The target is a two-domain glycosyltransferase from Gammaproteobacteria, possibly just one domain of it, with the sequence: MSNRLSVVMIAKNAADLLPDCLGSVSWADEIIVLDSGSTDNTVELARGLGAQVYTHTDWRGYGIQRQRAQDYATGDWVFDDRYR

The starting design is a 93-residue minibinder: QEKDFDIWFLTNKKTGRRFLLVVDPNGNITLFEISVEFDDKDDVLKFIEKAYQDRSYLRAFKELASALKKAFRSSQSKIDKEFIDRIINFLEQ

Backbone model:
Amino acid sequence: MSNRLSVVMIAKNAADLLPDCLGSVSWADEIIVLDSGSTDNTVELARGLGAQVYTHTDWRGYGIQRQRAQDYATGDWVFDDRYR
Amino acid sequence: QEKDFDIWFLTNKKTGRRFLLVVDPNGNITLFEISVEFDDKDDVLKFIEKAYQDRSYLRAFKELASALKKAFRSSQSKIDKEFIDRIINFLEQ
């Protein structure tokens, strides 16, 4: 019985890094990107690379942002690259 | 020049158990079970350092980790799904 795997990430103005970051987690069944208010093409690029993107600009700290991202995940296991 | 550590937080959504998967600059992988939240990276690094000193980690992987680290850092490399599955199966024991 296979597990469904989710990856969650927090991003802001990360368009330069996204192709490598999202490519490195192509093994995941679900990729969640929590956008913290990007002004470059981060959101559009992340969606084009297969991520589900949600935006929360009311920054209340990394812990809250990461919990928000975790809450969108539907997999059996959630992988969070918290300090990358 | 700062060393690159990759720190992944893993959560089993069914049980609520949480773990760290740590990849050091040499490609060694270590697994830890955690029950606390961390406020910042310094707290996580202190936890990891103490857990290494106390040998309180669940498992350490050496040579396999080098291949996995390369796969994690390259968008052109296919990730070894079998290794991810091995980690998950180990943590579910």

The site centres on a target strand running from Trp77 to Asp80, the loop that follows it, and the nearby Leu5 and Trp27. The binder's first strand pairs with this stretch, with backbone hydrogen bonds from Phe9, Thr11 and Lys13 to target Asp80, Val78 and Asp76, respectively. The binder's third helix covers a hydrophobic patch formed by target Leu5, Trp27, Trp77 and Phe79, while its first helix meets target Tyr83.

Every structure and binding outcome described here is a computational prediction, not a measurement. Each variant is built on the running best and compared with it, beginning with the starting design.

Mutating Ala71 to Ser, in the binder's second helix, leaves predicted binding about the same. Neither residue makes lasting contact with the target, so the added hydroxyl has no evident partner there. The mutation is not kept.

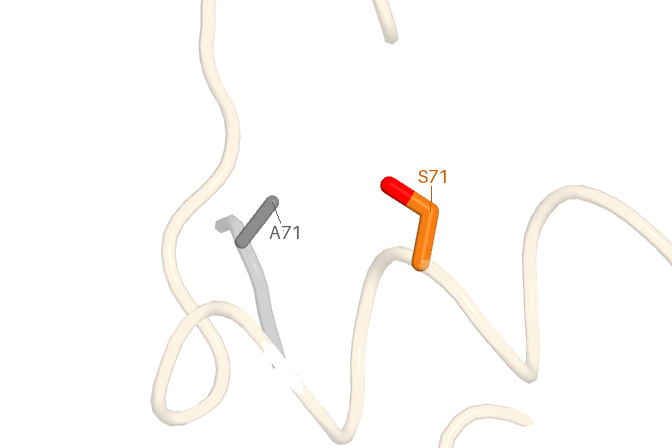
Binder Ala71 to Ser, with the old side chain gray and the new one orange; target residues, blue in close-ups, are too distant to appear here. In every panel, a dashed line is a polar contact in that particular model; some don't hold up in repeat predictions, and the text doesn't count them.

With Phe72 to Leu, in the same helix, the binder is predicted to bind worse. Neither side chain holds onto the target, yet the binder shifts: Ile88 leaves target Trp77 and Phe79, Leu91 leaves Trp77, and binder Arg18 approaches the like-charged target Arg66. The phenyl ring may support the fold that positions the third helix. Phe72 stays.

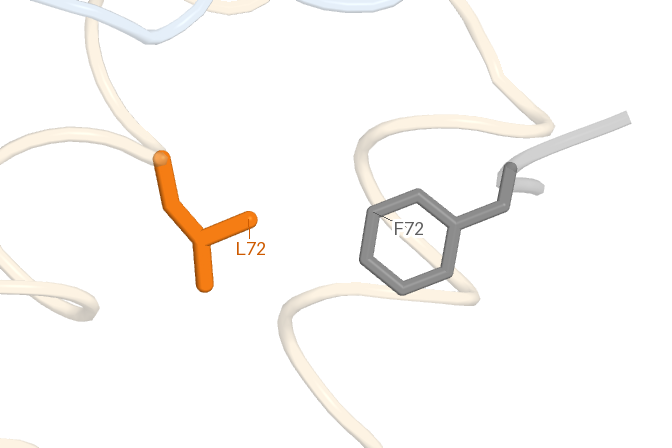
Binder Phe72 to Leu, with the old binder overlaid on the new pose and no target residue in range.

Glu92 to Ala, in the third helix, has a neutral predicted effect. The glutamate hydrogen-bonds to target Asn3 and Trp77 and rests against the tryptophan, which alanine only grazes. These bonds seem to add little, perhaps because water serves the same groups equally well. The starting design remains the running best.

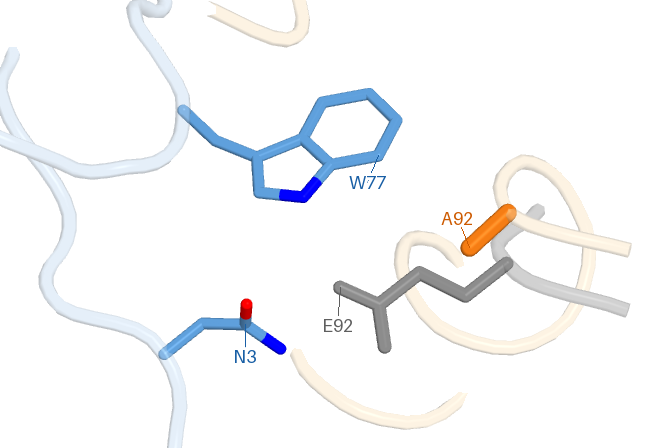
Binder Glu92 to Ala, beside target Asn3 and Trp77.

After Lys41 to Tyr, in the first helix, the modelled interface is essentially as good as before. Both side chains lie against target Tyr83, where an aromatic ring apparently offers no advantage over lysine's long aliphatic stem. Lysine is retained.

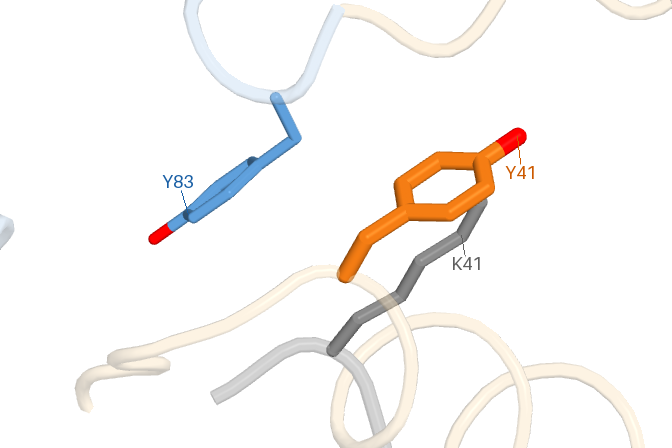
Binder Lys41 to Tyr, next to target Tyr83.

A variant combining Phe9 to Trp, Thr11 to Asp and Ile88 to Leu is less likely to bind, by the model. On the first strand, Trp9 keeps its backbone bond to target Asp80 and its contact with Arg82, but trades Tyr83 for packing against Arg66 and Asp80. Binder Asp11 stays paired with target Val78 and adds a salt bridge to Arg66 and a hydrogen bond to Gln70. In the third helix, Leu88 touches the same residues as isoleucine did. These contacts do not readily explain the decline, although stripping water from a new charge can cost more than its bonds repay. The variant is dropped.

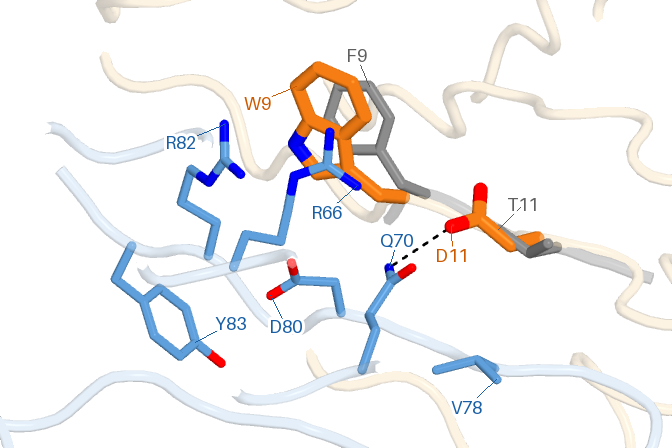
Binder Phe9 to Trp and Thr11 to Asp, among target Arg66, Gln70, Val78, Asp80, Arg82 and Tyr83.

Lys14 to Asp, in the loop after the first strand, makes little difference to predicted binding. Lysine only brushes target Asp76, and aspartate puts a like charge near it. Any repulsion appears mild, possibly because water screens it. The running best is unchanged.

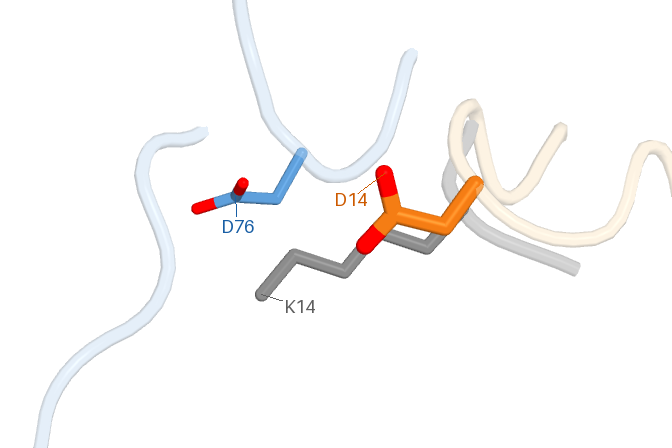
Binder Lys14 to Asp, near target Asp76.

When Leu10 to Tyr, Thr11 to Glu and Phe19 to Val are made together, the modelled interface deteriorates sharply. Tyr10 still meets target Trp77 and Phe79, but brings a polar hydroxyl to a hydrophobic surface. Glu11 preserves the backbone bond to target Val78, while the small Val19, on the second strand, scarcely reaches the Trp77 ring that phenylalanine covered. The binder moves, and its Ile88 also loses that ring. Disrupted packing around target Trp77 is a plausible cause, though no single mutation can be blamed. None is kept.

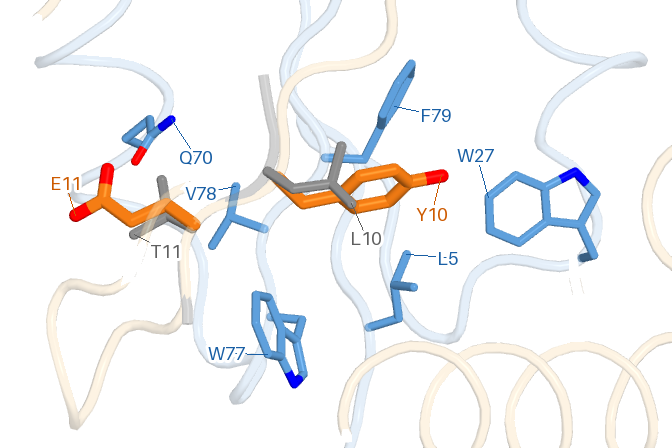
Binder Leu10 to Tyr and Thr11 to Glu, with target Leu5, Trp27, Gln70, Trp77, Val78 and Phe79.

When Trp8 to Tyr, Phe9 to Leu and Ile84 to Leu are made together, the predicted effect is positive. Tyr8 keeps target Phe79 and Asp81 but gives up Val25 and Asp80. Leu9 holds the backbone bond to target Asp80 without phenylalanine's packing against Arg82 and Tyr83. In the third helix, Leu84 reaches target Leu5 as well as Trp27 and Phe79. Elsewhere, binder Phe38 replaces Lys41 against target Tyr83, and binder Lys81 forms a salt bridge with target Asp29. Smaller strand residues may let the partners settle together, or leucine may fit the patch better; the variant cannot separate these ideas. It becomes the running best, with all three mutations carried forward.

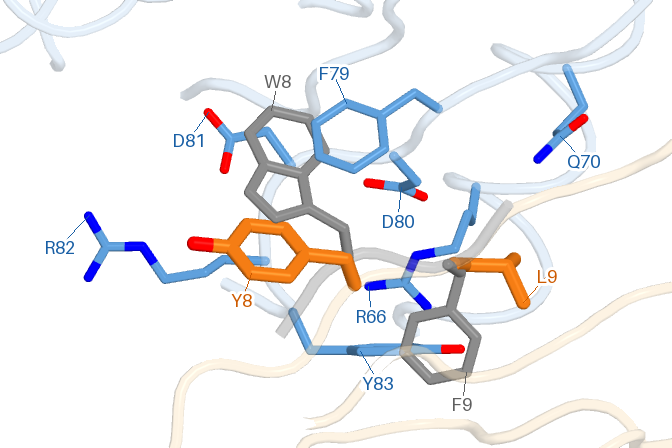
Binder Trp8 to Tyr and Phe9 to Leu, with target Arg66, Gln70 and Phe79 through Tyr83.

The combination of Phe38 to Val, Leu84 to Val and Leu91 to Phe is predicted to bind much worse. Val38, in the loop before the first helix, makes backbone hydrogen bonds to target Arg66 and Tyr83 but lacks the ring's packing against Tyr83. The shorter Val84 no longer reaches target Phe79, and Phe91, despite its size, loses leucine's contact with target Trp77. Each mutation removes a contact with a target aromatic residue, which together probably explains the large decline. All three are discarded.

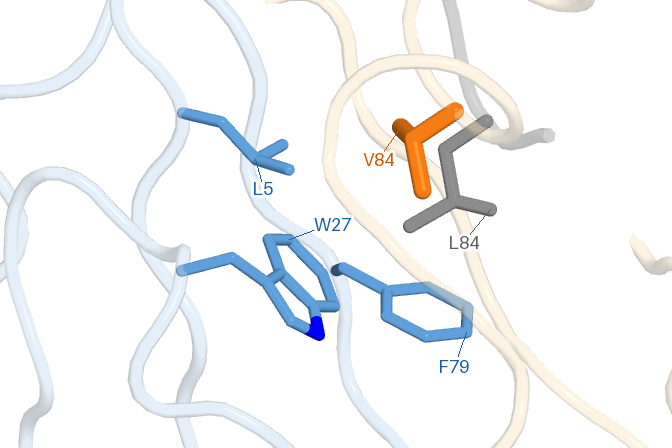
Binder Leu84 to Val, facing target Leu5, Trp27 and Phe79.

Glu92 to Asn is about as likely to bind as the running best, by the model. Asparagine keeps the hydrogen bond and packing with target Trp77 but loses Asn3, and binder Ile7 gains a backbone bond to target Tyr83. As with alanine, the side chain here seems to matter little. Glu92 stays.

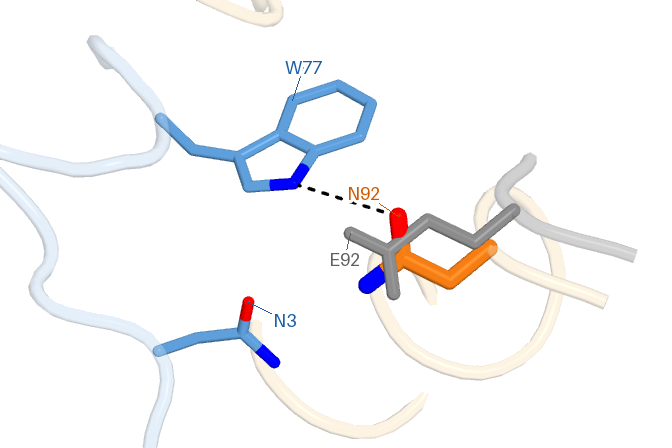
Binder Glu92 to Asn, beside target Asn3 and Trp77.

With Glu2 to Leu, near the binder's amino terminus, the modelled interface improves. Neither residue has a persistent target contact, so the effect appears indirect. Binder Ile7 pairs its backbone with target Tyr83, and Leu9 now rests against target Asp80 and Tyr83, while the salt bridge from Lys81 to target Asp29 disappears. A better-seated first strand may be responsible, but the Ile7 bond also appeared in the previous variant without benefit, and the contacts do not show how position 2 acts. This variant is the new running best.

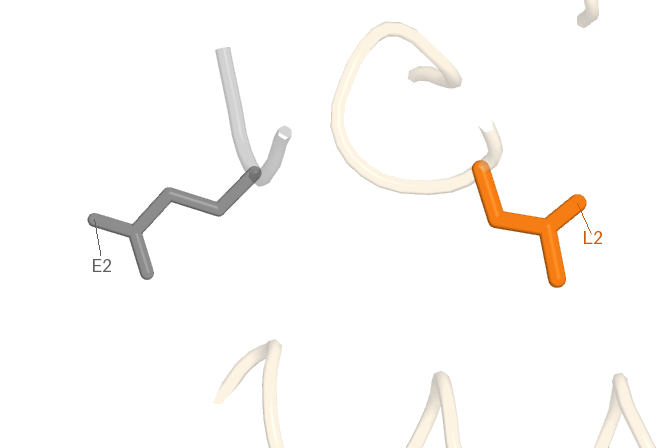
Binder Glu2 to Leu, with the old binder superimposed on the new pose and no target residue near enough to draw.

For Lys41 to Arg, the predicted effect is negative. In the running best, Lys41 lies along target Tyr83 and Arg84 and shares a backbone hydrogen bond with Arg84. Arginine replaces all this with a bond to the Tyr83 backbone. The first strand also loosens: Ile7 loses its bond to target Tyr83, Tyr8 its contact with Arg82, and Leu9 its contact with Tyr83. Since the charge is conserved, the guanidinium group's shape may be at fault. Tyrosine was tolerated here, but before this position engaged target Arg84. Lysine is kept.

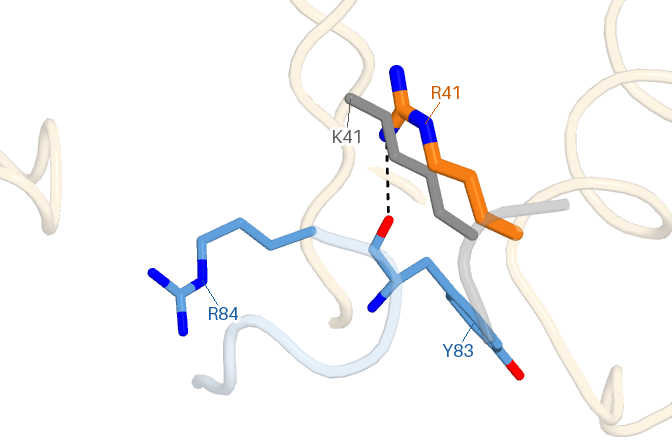
Binder Lys41 to Arg, with target Tyr83 and Arg84.

Lys81 to Arg, in the third helix, is predicted to bind about equally well. Arginine keeps the contact with target Trp27 and adds packing against Leu5, hydrogen bonds to the Asn3 and Trp27 backbones, and a salt bridge to Asp29. The cost of ordering and desolvating a flexible side chain may cancel these gains. The mutation is not carried forward.

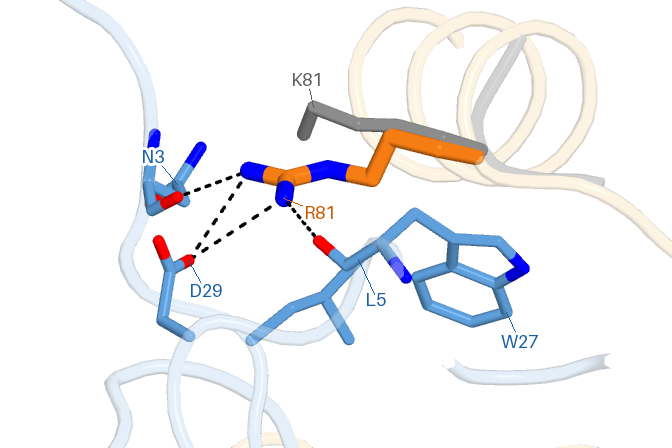
Binder Lys81 to Arg, among target Asn3, Leu5, Trp27 and Asp29.

Asp40 to Glu, just before the first helix, makes the design less likely to bind, by the model. Aspartate only skims target Tyr83 and Arg84, and glutamate skims Tyr83 alone. However, binder Ile7, Tyr8 and Leu9 lose the same contacts as they did with Arg41. The extra methylene may alter the binder's loop and so disturb the neighbouring target residues. Asp40 remains.

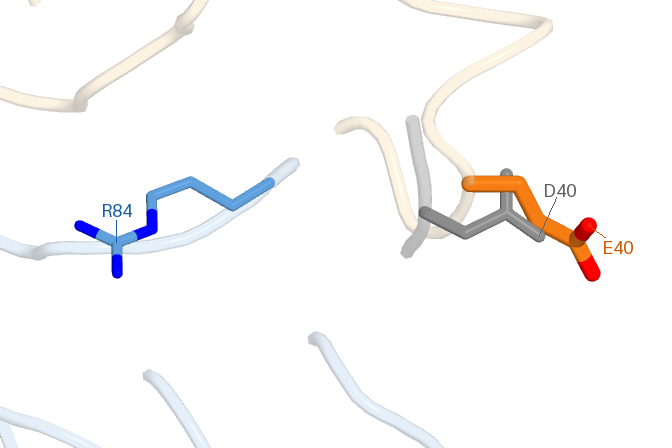
Binder Asp40 to Glu, near target Arg84.

Together, Leu10 to Ala, Phe38 to Val and Lys41 to Leu have a strongly negative predicted effect. Ala10 still touches target Trp77 and Phe79, though a methyl group can fill much less space there. Val38 and Leu41 both contact target Tyr83, but position 38 loses its backbone bond to target Arg66 and position 41 lets go of target Arg84. The binder shifts, and Ile7 unpairs from target Tyr83. Thinner hydrophobic packing and a looser hold on the target's end may both contribute. The running best stands.

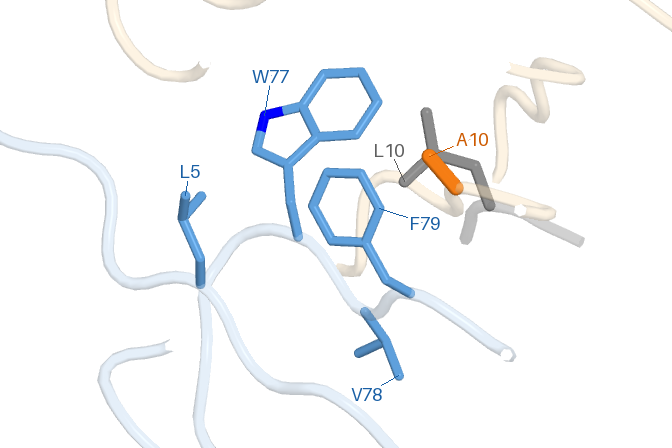
Binder Leu10 to Ala, with target Leu5, Trp77, Val78 and Phe79.

The modelled interface deteriorates with Lys13 to Gln, just past the first strand. Both residues pair with the backbone of target Asp76 and lie against Asp76 and Val78. Lysine also hydrogen-bonds to the backbone of target Gln70 and Ala73, whereas glutamine bonds to Ala73 and Gly75. A positive amine may better suit the carbonyls at the end of this target helix. The contacts of binder Ile7, Tyr8 and Leu9 suffer again too, so the cause may not be purely local. Lys13 is retained.

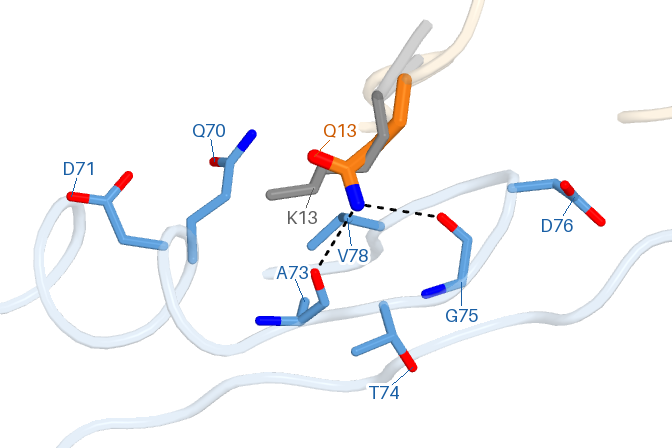
Binder Lys13 to Gln, with target Gln70, Asp71, Ala73 through Asp76, and Val78.

A variant with Lys81 to Asp, Leu84 to Met and Ile88 to Pro is predicted to bind far worse. Between them, the original third-helix residues cover target Leu5, Trp27, Trp77 and Phe79. None of the replacements stays in contact, and the binder changes position. Proline lacks the amide hydrogen that a helix needs, and aspartate lacks lysine's long stem, so a distorted, less hydrophobic helix face is a reasonable inference, with each mutation's share unknown. The variant is discarded.

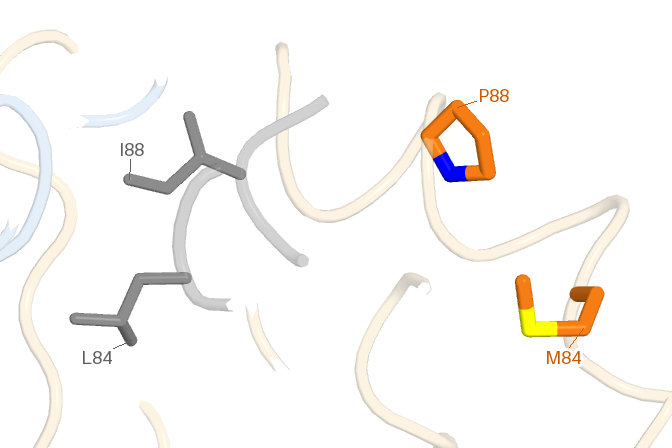
Binder Leu84 to Met and Ile88 to Pro, with the old binder overlaid on the new pose and no target residue close enough to show.

The best design overall carries Glu2 to Leu, Trp8 to Tyr, Phe9 to Leu and Ile84 to Leu, and is predicted to bind far better than the start, with a confidently modelled interface: QLKDFDIYLLTNKKTGRRFLLVVDPNGNITLFEISVEFDDKDDVLKFIEKAYQDRSYLRAFKELASALKKAFRSSQSKIDKEFLDRIINFLEQ

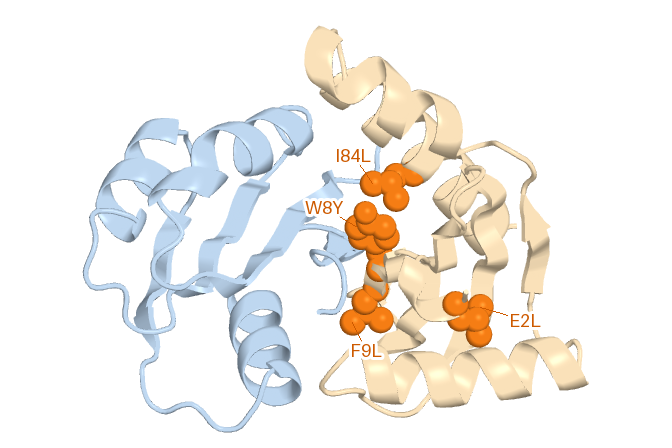
The whole final complex, with the target pale blue, the binder pale orange and the side chains that differ from the start as orange spheres.

Against this target, the predictions favor a binder strand whose backbone pairs along the site, from binder positions 7, 9, 11 and 13 to target Tyr83, Asp80, Val78 and Asp76. They also favor hydrophobic cover for target Leu5, Trp27, Trp77 and Phe79, supplied by binder Tyr8, Leu10, Phe19, Leu84, Ile88 and Leu91, with lysine or arginine at 81. Tyr8, Leu9 and Leu84 are supported only as a set. Lysine is preferred to glutamine at binder position 13, where it reaches the target backbone, and to arginine at 41, where it joins Phe38 around target Tyr83. Residues with little or no target contact matter as well: the model prefers Leu2, Asp40 and Phe72 to the alternatives tried, while positions 14, 71 and 92 tolerate the changes made.

The predictions disfavor combinations that shrink the binder's hydrophobic residues at 10, 19, 38 or 84, put an acid at 11, or place proline in the third helix. They also give no reason to add salt bridges for their own sake, since new ones repeatedly appear without any gain in predicted binding.